Q: What is the target?

A: A recombinase family protein from Frankia, possibly a single domain of it. The site is a largely helical surface with hydrophobic patches, charged side chains and adjoining loops.

Q: Here is the target: MSTKPEAYGYISVEGEDEAEIDRLQNMVTLHALAEGLSLEETYVDRNIPIAQVSGRPALATVLALVNEGEGVYVIVPNLDAMSKASGVRRAIALEISQAGGHLQIASGEASNHLPLRQPGTSYAVPLLRDSAG

And the starting minibinder, 91 residues long: GLIERSMAEIKRLRRLLAKRRVRGLATLKRILRKKKRLRAGIRRRKKKHPSDAMEEASAQIEFLVFLLGLRVEWAEARARRMRAQGRKPPA

Predicted starting complex, target first:
Amino acid sequence: MSTKPEAYGYISVEGEDEAEIDRLQNMVTLHALAEGLSLEETYVDRNIPIAQVSGRPALATVLALVNEGEGVYVIVPNLDAMSKASGVRRAIALEISQAGGHLQIASGEASNHLPLRQPGTSYAVPLLRDSAG
Amino acid sequence: GLIERSMAEIKRLRRLLAKRRVRGLATLKRILRKKKRLRAGIRRRKKKHPSDAMEEASAQIEFLVFLLGLRVEWAEARARRMRAQGRKPPA
């Protein structure tokens, strides 16, 4: 019996362009299929300007699902659809990773401002902290 | 200067949030209140001295306070479930 890992999509857009959201949702769906993931739902935050980070109910839902689950995957279509602010993208990646989840980027964009692997692996930059604190 | 101190405080908050969650509800609420004051200071500095660096600092503290708020909400939900079961939630 093969049970695919549980996955959720997340999209953040500055406006309400539903055709663009549909395109981004298709990217997430195709990625989940290609990676053998069980895509349960894709959550969208609309009307999120670059500087605004509060009031992301879809992100709050996704993070709650990751926190309550085990090894949950989160798929974003590309870096901009996660957040246009690099510090926010890094913070999202760290929150998912510390909860035991896995962040994937469907576009294949380089994750130069995100961890390429979960914290505690042998990559060049420690992402969690300099000490136990 | 001002930006360096703000980024140092943001880095400290990021490290706090990266820890595994072992903190009780009262402690989380106290930390949240403290970090909301840091956010307010950064908002004032950004308004007075706008710059790309201040915009980045503001985006980071806004989001990190949002994450801390989620942890408070999750702790509140856990406490409500425990009280409904006749159990005592962690402090």

How do they meet?

A: Binder helix 3 lies across target V53, L59, A60, L63, V88 and A91, with target E95 alongside. All structures and outcomes here are computed, not measured. Each mutant is built on and compared with the template, the best binder so far.

Q: Is R15->V/W74->V likely to gain or lose affinity?

A: Likely to lose it, with no reliable binding geometry. Binder R15 has no steady contact, whereas W74 on helix 3 covers target L63, A64 and N67. Valine probably cannot span that patch, though neither mutation is tested alone.

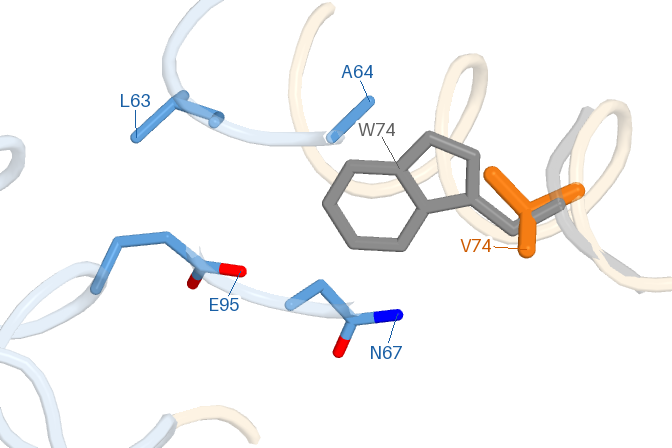
W74->V overlaid on the template's pose near target L63, A64 and N67, with the old side chain gray, the new orange and target residues blue. In every panel, a dashed line is a polar contact in that particular model; the description keeps to bonds found in a majority of the models.

Q: How does E62->L/L64->E look for binding?

A: Very poor; predicted binding deteriorates sharply. In the template, E62 rests against target V53 and L64 grazes target A91. The mutant cannot be placed confidently; replacing leucine with a charge may disturb helix 3's packing.

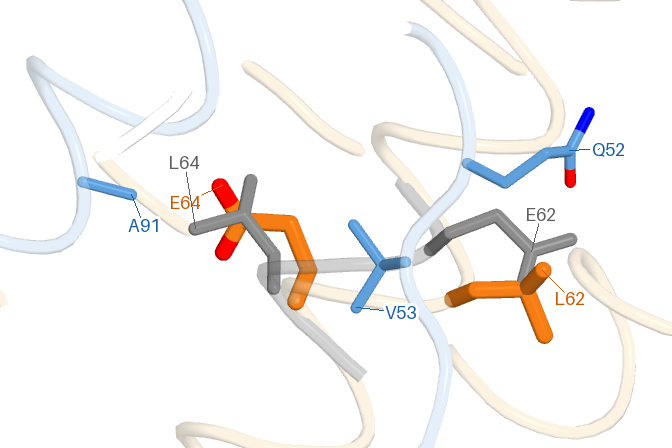
E62->L/L64->E with target Q52, V53 and A91.

Q: Can I order K19->A/L67->K without worrying about losing binding?

A: No, binding likely drops steeply, and no dependable pose emerges. Binder K19 only brushes target Q98, but L67 sits against target A91, a nonpolar spot where burying lysine is plausibly costly.

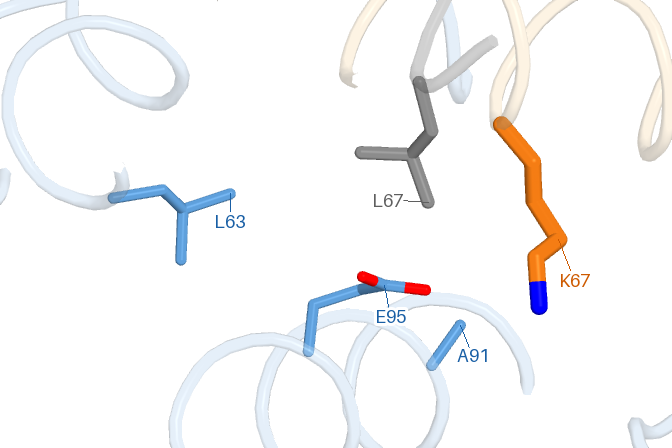
L67->K with target L63, A91 and E95.

Q: Does R21->T/F63->V leave binding unchanged?

A: Yes, predicted binding is about the same. Binder position 21 makes no steady contact either way. Valine keeps F63's contacts with target V53, V88 and A91 but loses L59 and I92, suggesting some tolerance for a smaller hydrophobe. The template stays.

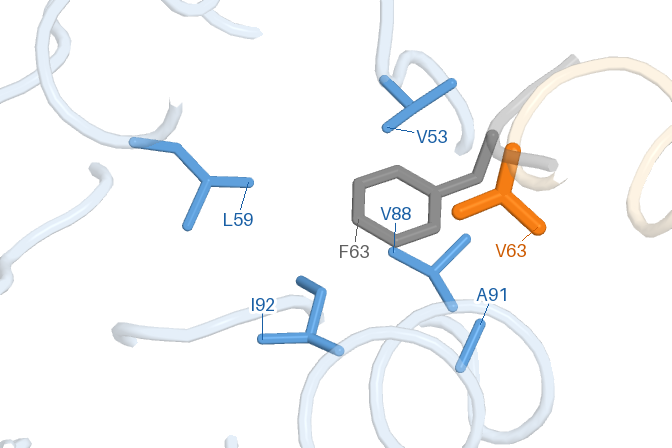
F63->V with target V53, L59, V88, A91 and I92.

Q: Assess R14->Y/E62->I for affinity.

A: Likely a large loss. Binder R14 on helix 1 lies near target R90, so removing its charge might seem helpful, while E62 touches target V53. With no trustworthy mutant pose, the contacts leave this unexplained.

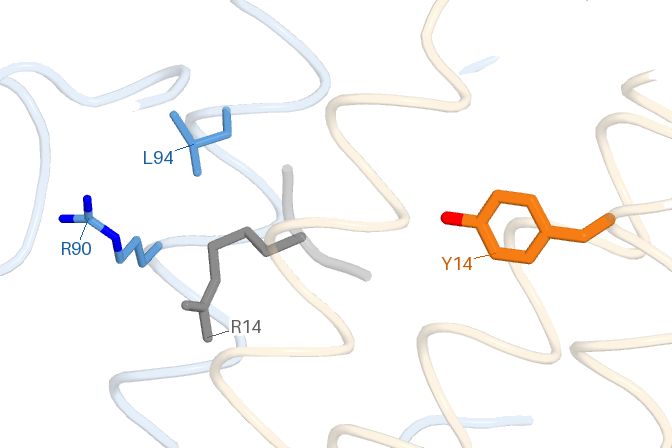
R14->Y overlaid on the template's pose near target R90 and L94.

Q: How does A26->R/F66->W look?

A: Promising: predicted binding improves. Tryptophan keeps F66's contacts with target R56, L59 and A60 and adds S54, so the larger ring may fit this loop edge better. Binder position 26 has no steady contact. Elsewhere, binder R81 gains a salt bridge to target E68, while L70 leaves target L63. Both mutations enter the template.

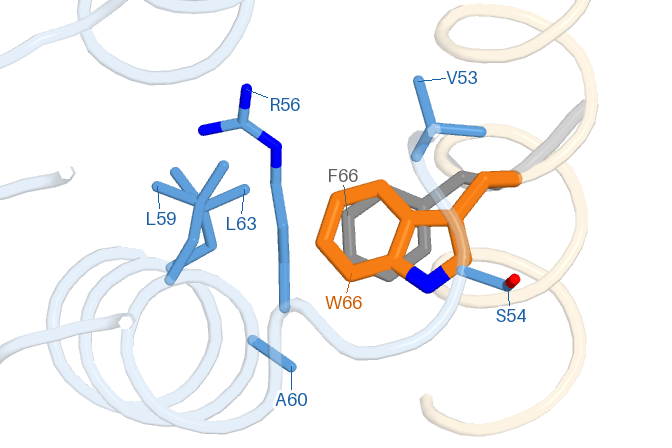
F66->W with target S54, R56, L59 and A60.

Q: Can I safely order L17->Q/K19->N?

A: No, binding likely drops. On helix 1, position 17 loses a faint touch on target Q98, position 19 remains unengaged, and R14 comes off target L94. The leucine may help seat this helix.

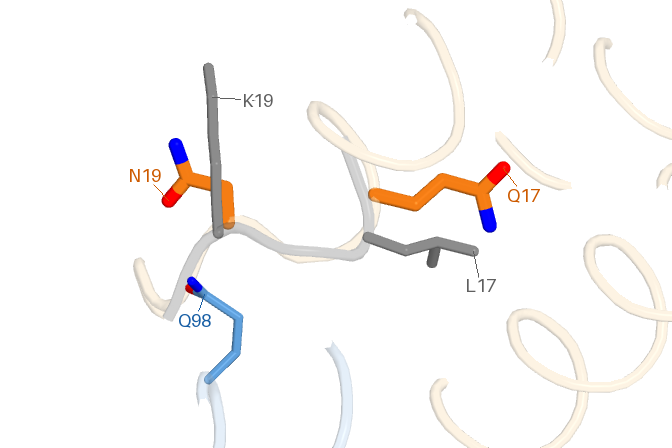
L17->Q/K19->N near target Q98, with the template overlaid on the new pose.

Q: Does E56->N/R71->D leave binding unchanged?

A: No, modelled binding goes down. Binder E56 gives up a hydrogen bond to the backbone of target G87, and R71's salt bridge with target E95 becomes a meeting of negative charges. Either could hurt.

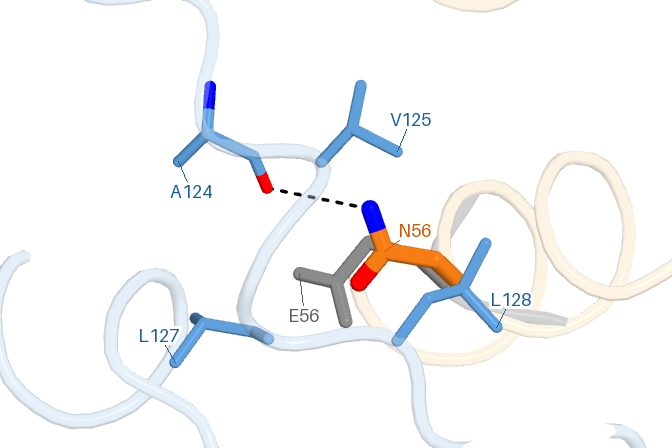
E56->N near target V125, L127 and L128, with the template overlaid on the new pose.

Q: Is K11->E/L67->F likely to gain or lose affinity?

A: Likely to lose it. Binder position 11 has no steady contact. Phenylalanine keeps L67's contact with target E95 and adds target L63, but the binder shifts and loses salt bridges to target E95 and E68. The ring may be too bulky.

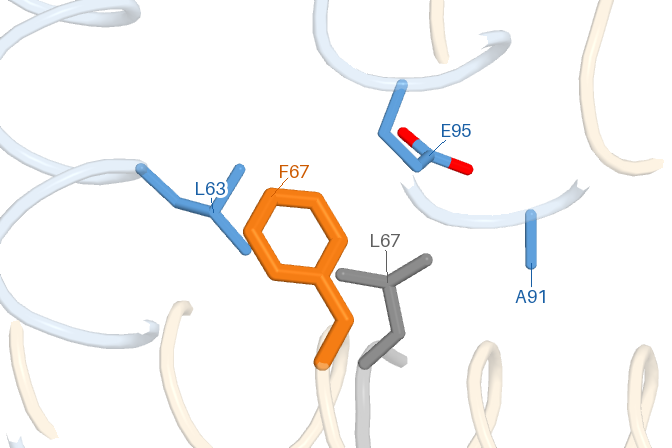
L67->F with target L63, A91 and E95.

Q: How does E62->M/L67->H look?

A: Very poor; predicted binding falls sharply, and the pose is uncertain. Template E62 hardly reaches target V53, while L67 leans on target E95. Every replacement of L67 so far accompanies a loss, suggesting leucine fits, though none is isolated.

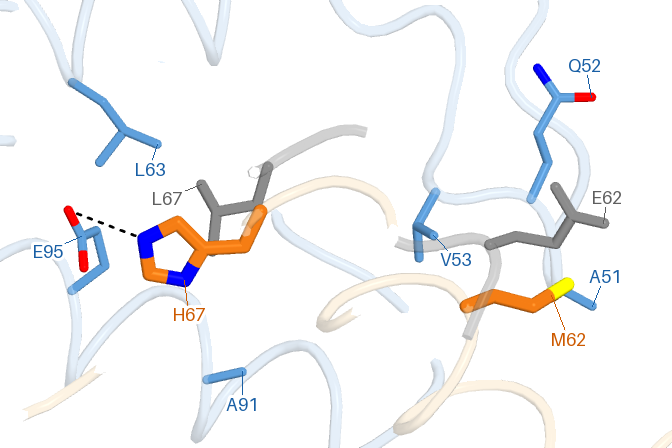
E62->M/L67->H with target V53, L63, A91 and E95.

Q: Can I order K47->A/R71->H without losing binding?

A: Yes, binding should improve greatly. Histidine trades R71's salt bridge for a hydrogen bond to the same target E95, and binder R81 loses its bridge to target E68. Position 47 on helix 2 has no steady contact. A less flexible partner may suit E95, but the contacts hardly explain so large a gain. Both mutations carry forward.

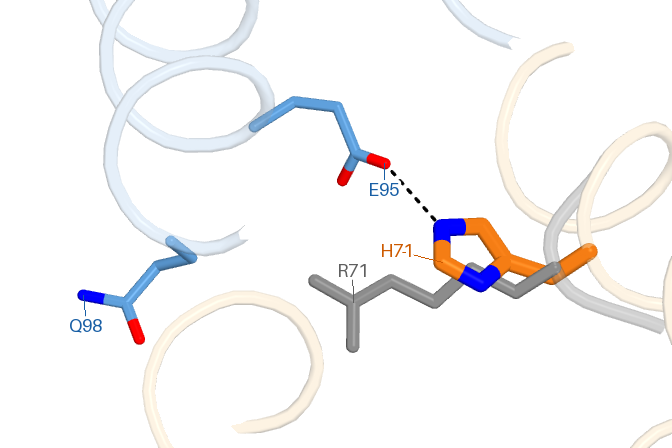
R71->H with target E95 and Q98.

Q: Does R21->P/R26->A leave binding unchanged?

A: No, predicted binding goes up substantially. Binder R21 loses a hydrogen bond to target Q98's backbone, and neither new helix 2 residue makes steady contact. The pose shifts, however: binder I3 meets target G87 and A91, E4 forms a salt bridge with target R90, and binder R14 escapes that arginine's like charge. Proline's restricted backbone may reposition helix 1, though the return to A26 could contribute. This becomes the template.

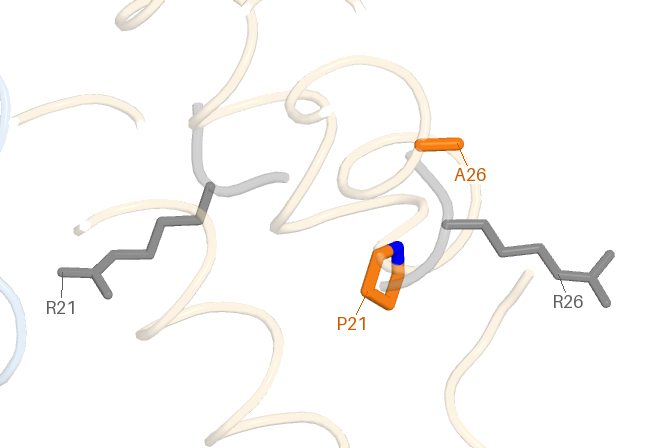
R21->P/R26->A, with the template overlaid on the new pose and no target residue near enough to draw.

Q: Assess F63->A/L70->Y for affinity.

A: Likely a large loss. Alanine keeps target V53 and V88 but loses A91 and I92. Tyrosine leaves target A60 for L63 and a hydrogen bond to N67, while binder W74 loses target L63 and A64. A cavity at one position and crowding at the other could both contribute.

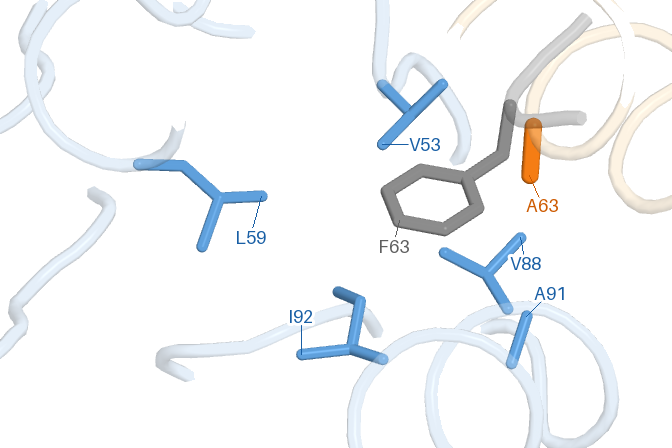
F63->A with target V53, V88, A91 and I92.

Q: How does I3->H/F63->M look?

A: Very poor; modelled binding deteriorates markedly. Histidine keeps target G87 but swaps A91 for R90. Methionine reaches the same residues as F63, though binder W66 loses target R56. Poorer hydrophobic fit at either position is possible.

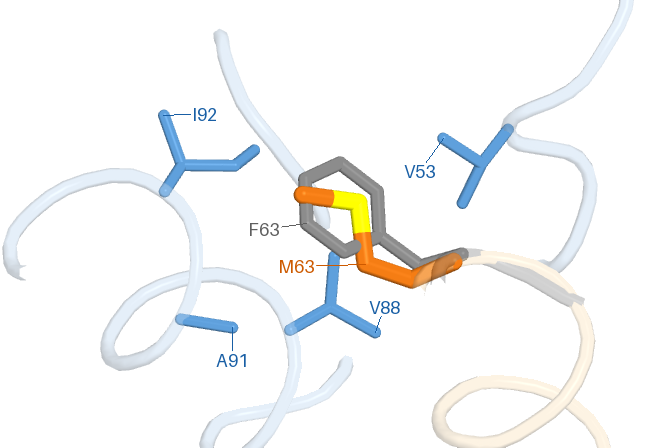
F63->M near target V53, V88, A91 and I92, with the template overlaid on the new pose.

Q: Is A8->Y/A59->K safe to order?

A: Yes, binding should hold steady. Binder position 8 only skims target Q98 either way. Lysine lies along target A51, V53 and A85, while binder E56 loses its packing against A85, perhaps an even trade. The template stays.

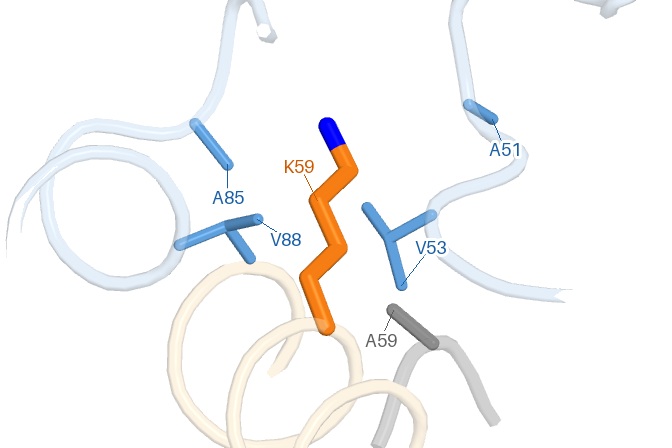
A59->K with target A51, V53 and A85.

Q: Does R14->Q/H71->R leave binding unchanged?

A: No, predicted binding goes far down. In this template, R14 hydrogen-bonds to target N67, pairs with E95's charge and lies against Q98 and A99. Glutamine loses all of that. R71 regains its bridge to target E95, but the binder shifts, undoing its I3 and E4 contacts. That bridge apparently cannot compensate.

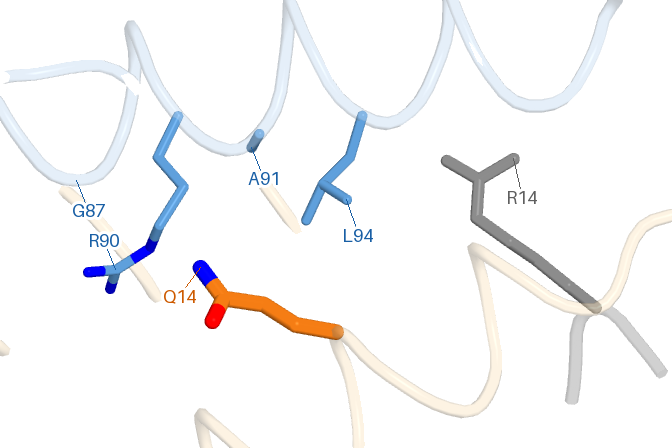
R14->Q near target G87, R90 and A91, with the template overlaid on the new pose.

Q: Is E4->K/A59->L likely to gain or lose affinity?

A: Likely neither; affinity probably holds. Binder E4's salt bridge to target R90 disappears, while leucine settles against target A51, V53 and A85. The effects may cancel, or both may be small. Neither mutation is kept.

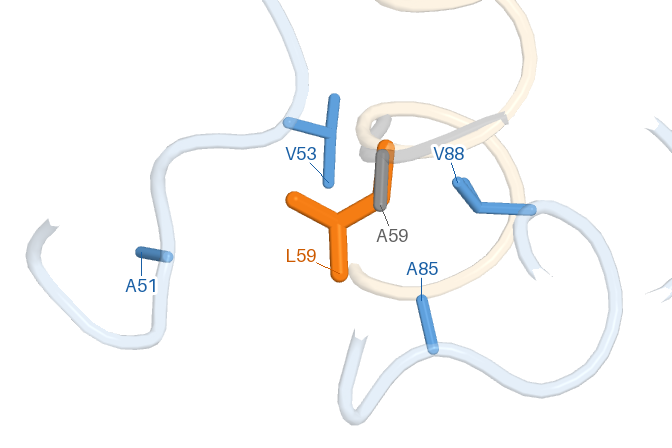
A59->L with target A51, V53 and A85.

Q: How does R14->F/E56->Y look?

A: Poor; predicted binding deteriorates. Phenylalanine merely grazes target N67 and E95, and tyrosine loses E56's hydrogen bonds to the backbone of target S86 and G87. Aromatic bulk seems a poor substitute for these polar links.

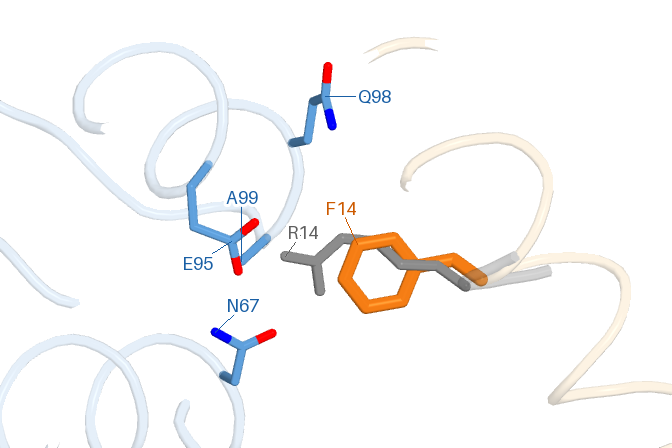
R14->F with target N67, E95, Q98 and A99.

Q: Which design ranks best overall?

A: The one carrying R21->P/K47->A/F66->W/R71->H, predicted to bind far better than the start, with a confidently modelled interface.

Its sequence: GLIERSMAEIKRLRRLLAKRPVRGLATLKRILRKKKRLRAGIRRRKAKHPSDAMEEASAQIEFLVWLLGLHVEWAEARARRMRAQGRKPPA

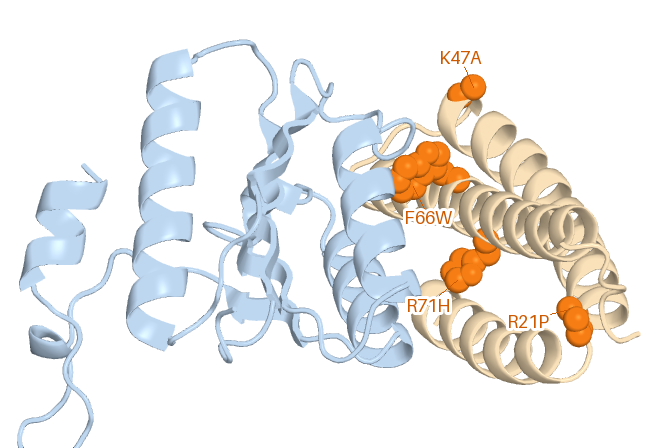
The whole final complex, target pale blue and binder pale orange, with side chains that differ from the start as orange spheres.

Q: What does this target want from a binder?

A: The predictions favor a hydrophobic face on helix 3: F63 against target V53, V88, A91 and I92; W66 from target S54 to A60; leucines at 67 and 70; and W74 over target L63, A64 and N67. Helix 1 adds I3 and M7 around target A91.

They also favor polar partners alongside: binder H71 and R14 for target E95, and binder E56 for the backbone of target S86 and G87. Binder P21 and A47 accompany large predicted gains without steady contacts, and position 59 tolerates longer side chains.

Because mutations come in pairs, individual preferences remain inferences. The predictions argue against charge or rings at binder position 67, an acid facing target E95, stripping R14 or E56 of their polar contacts, and shrinking W74 to valine or F63 as far as alanine.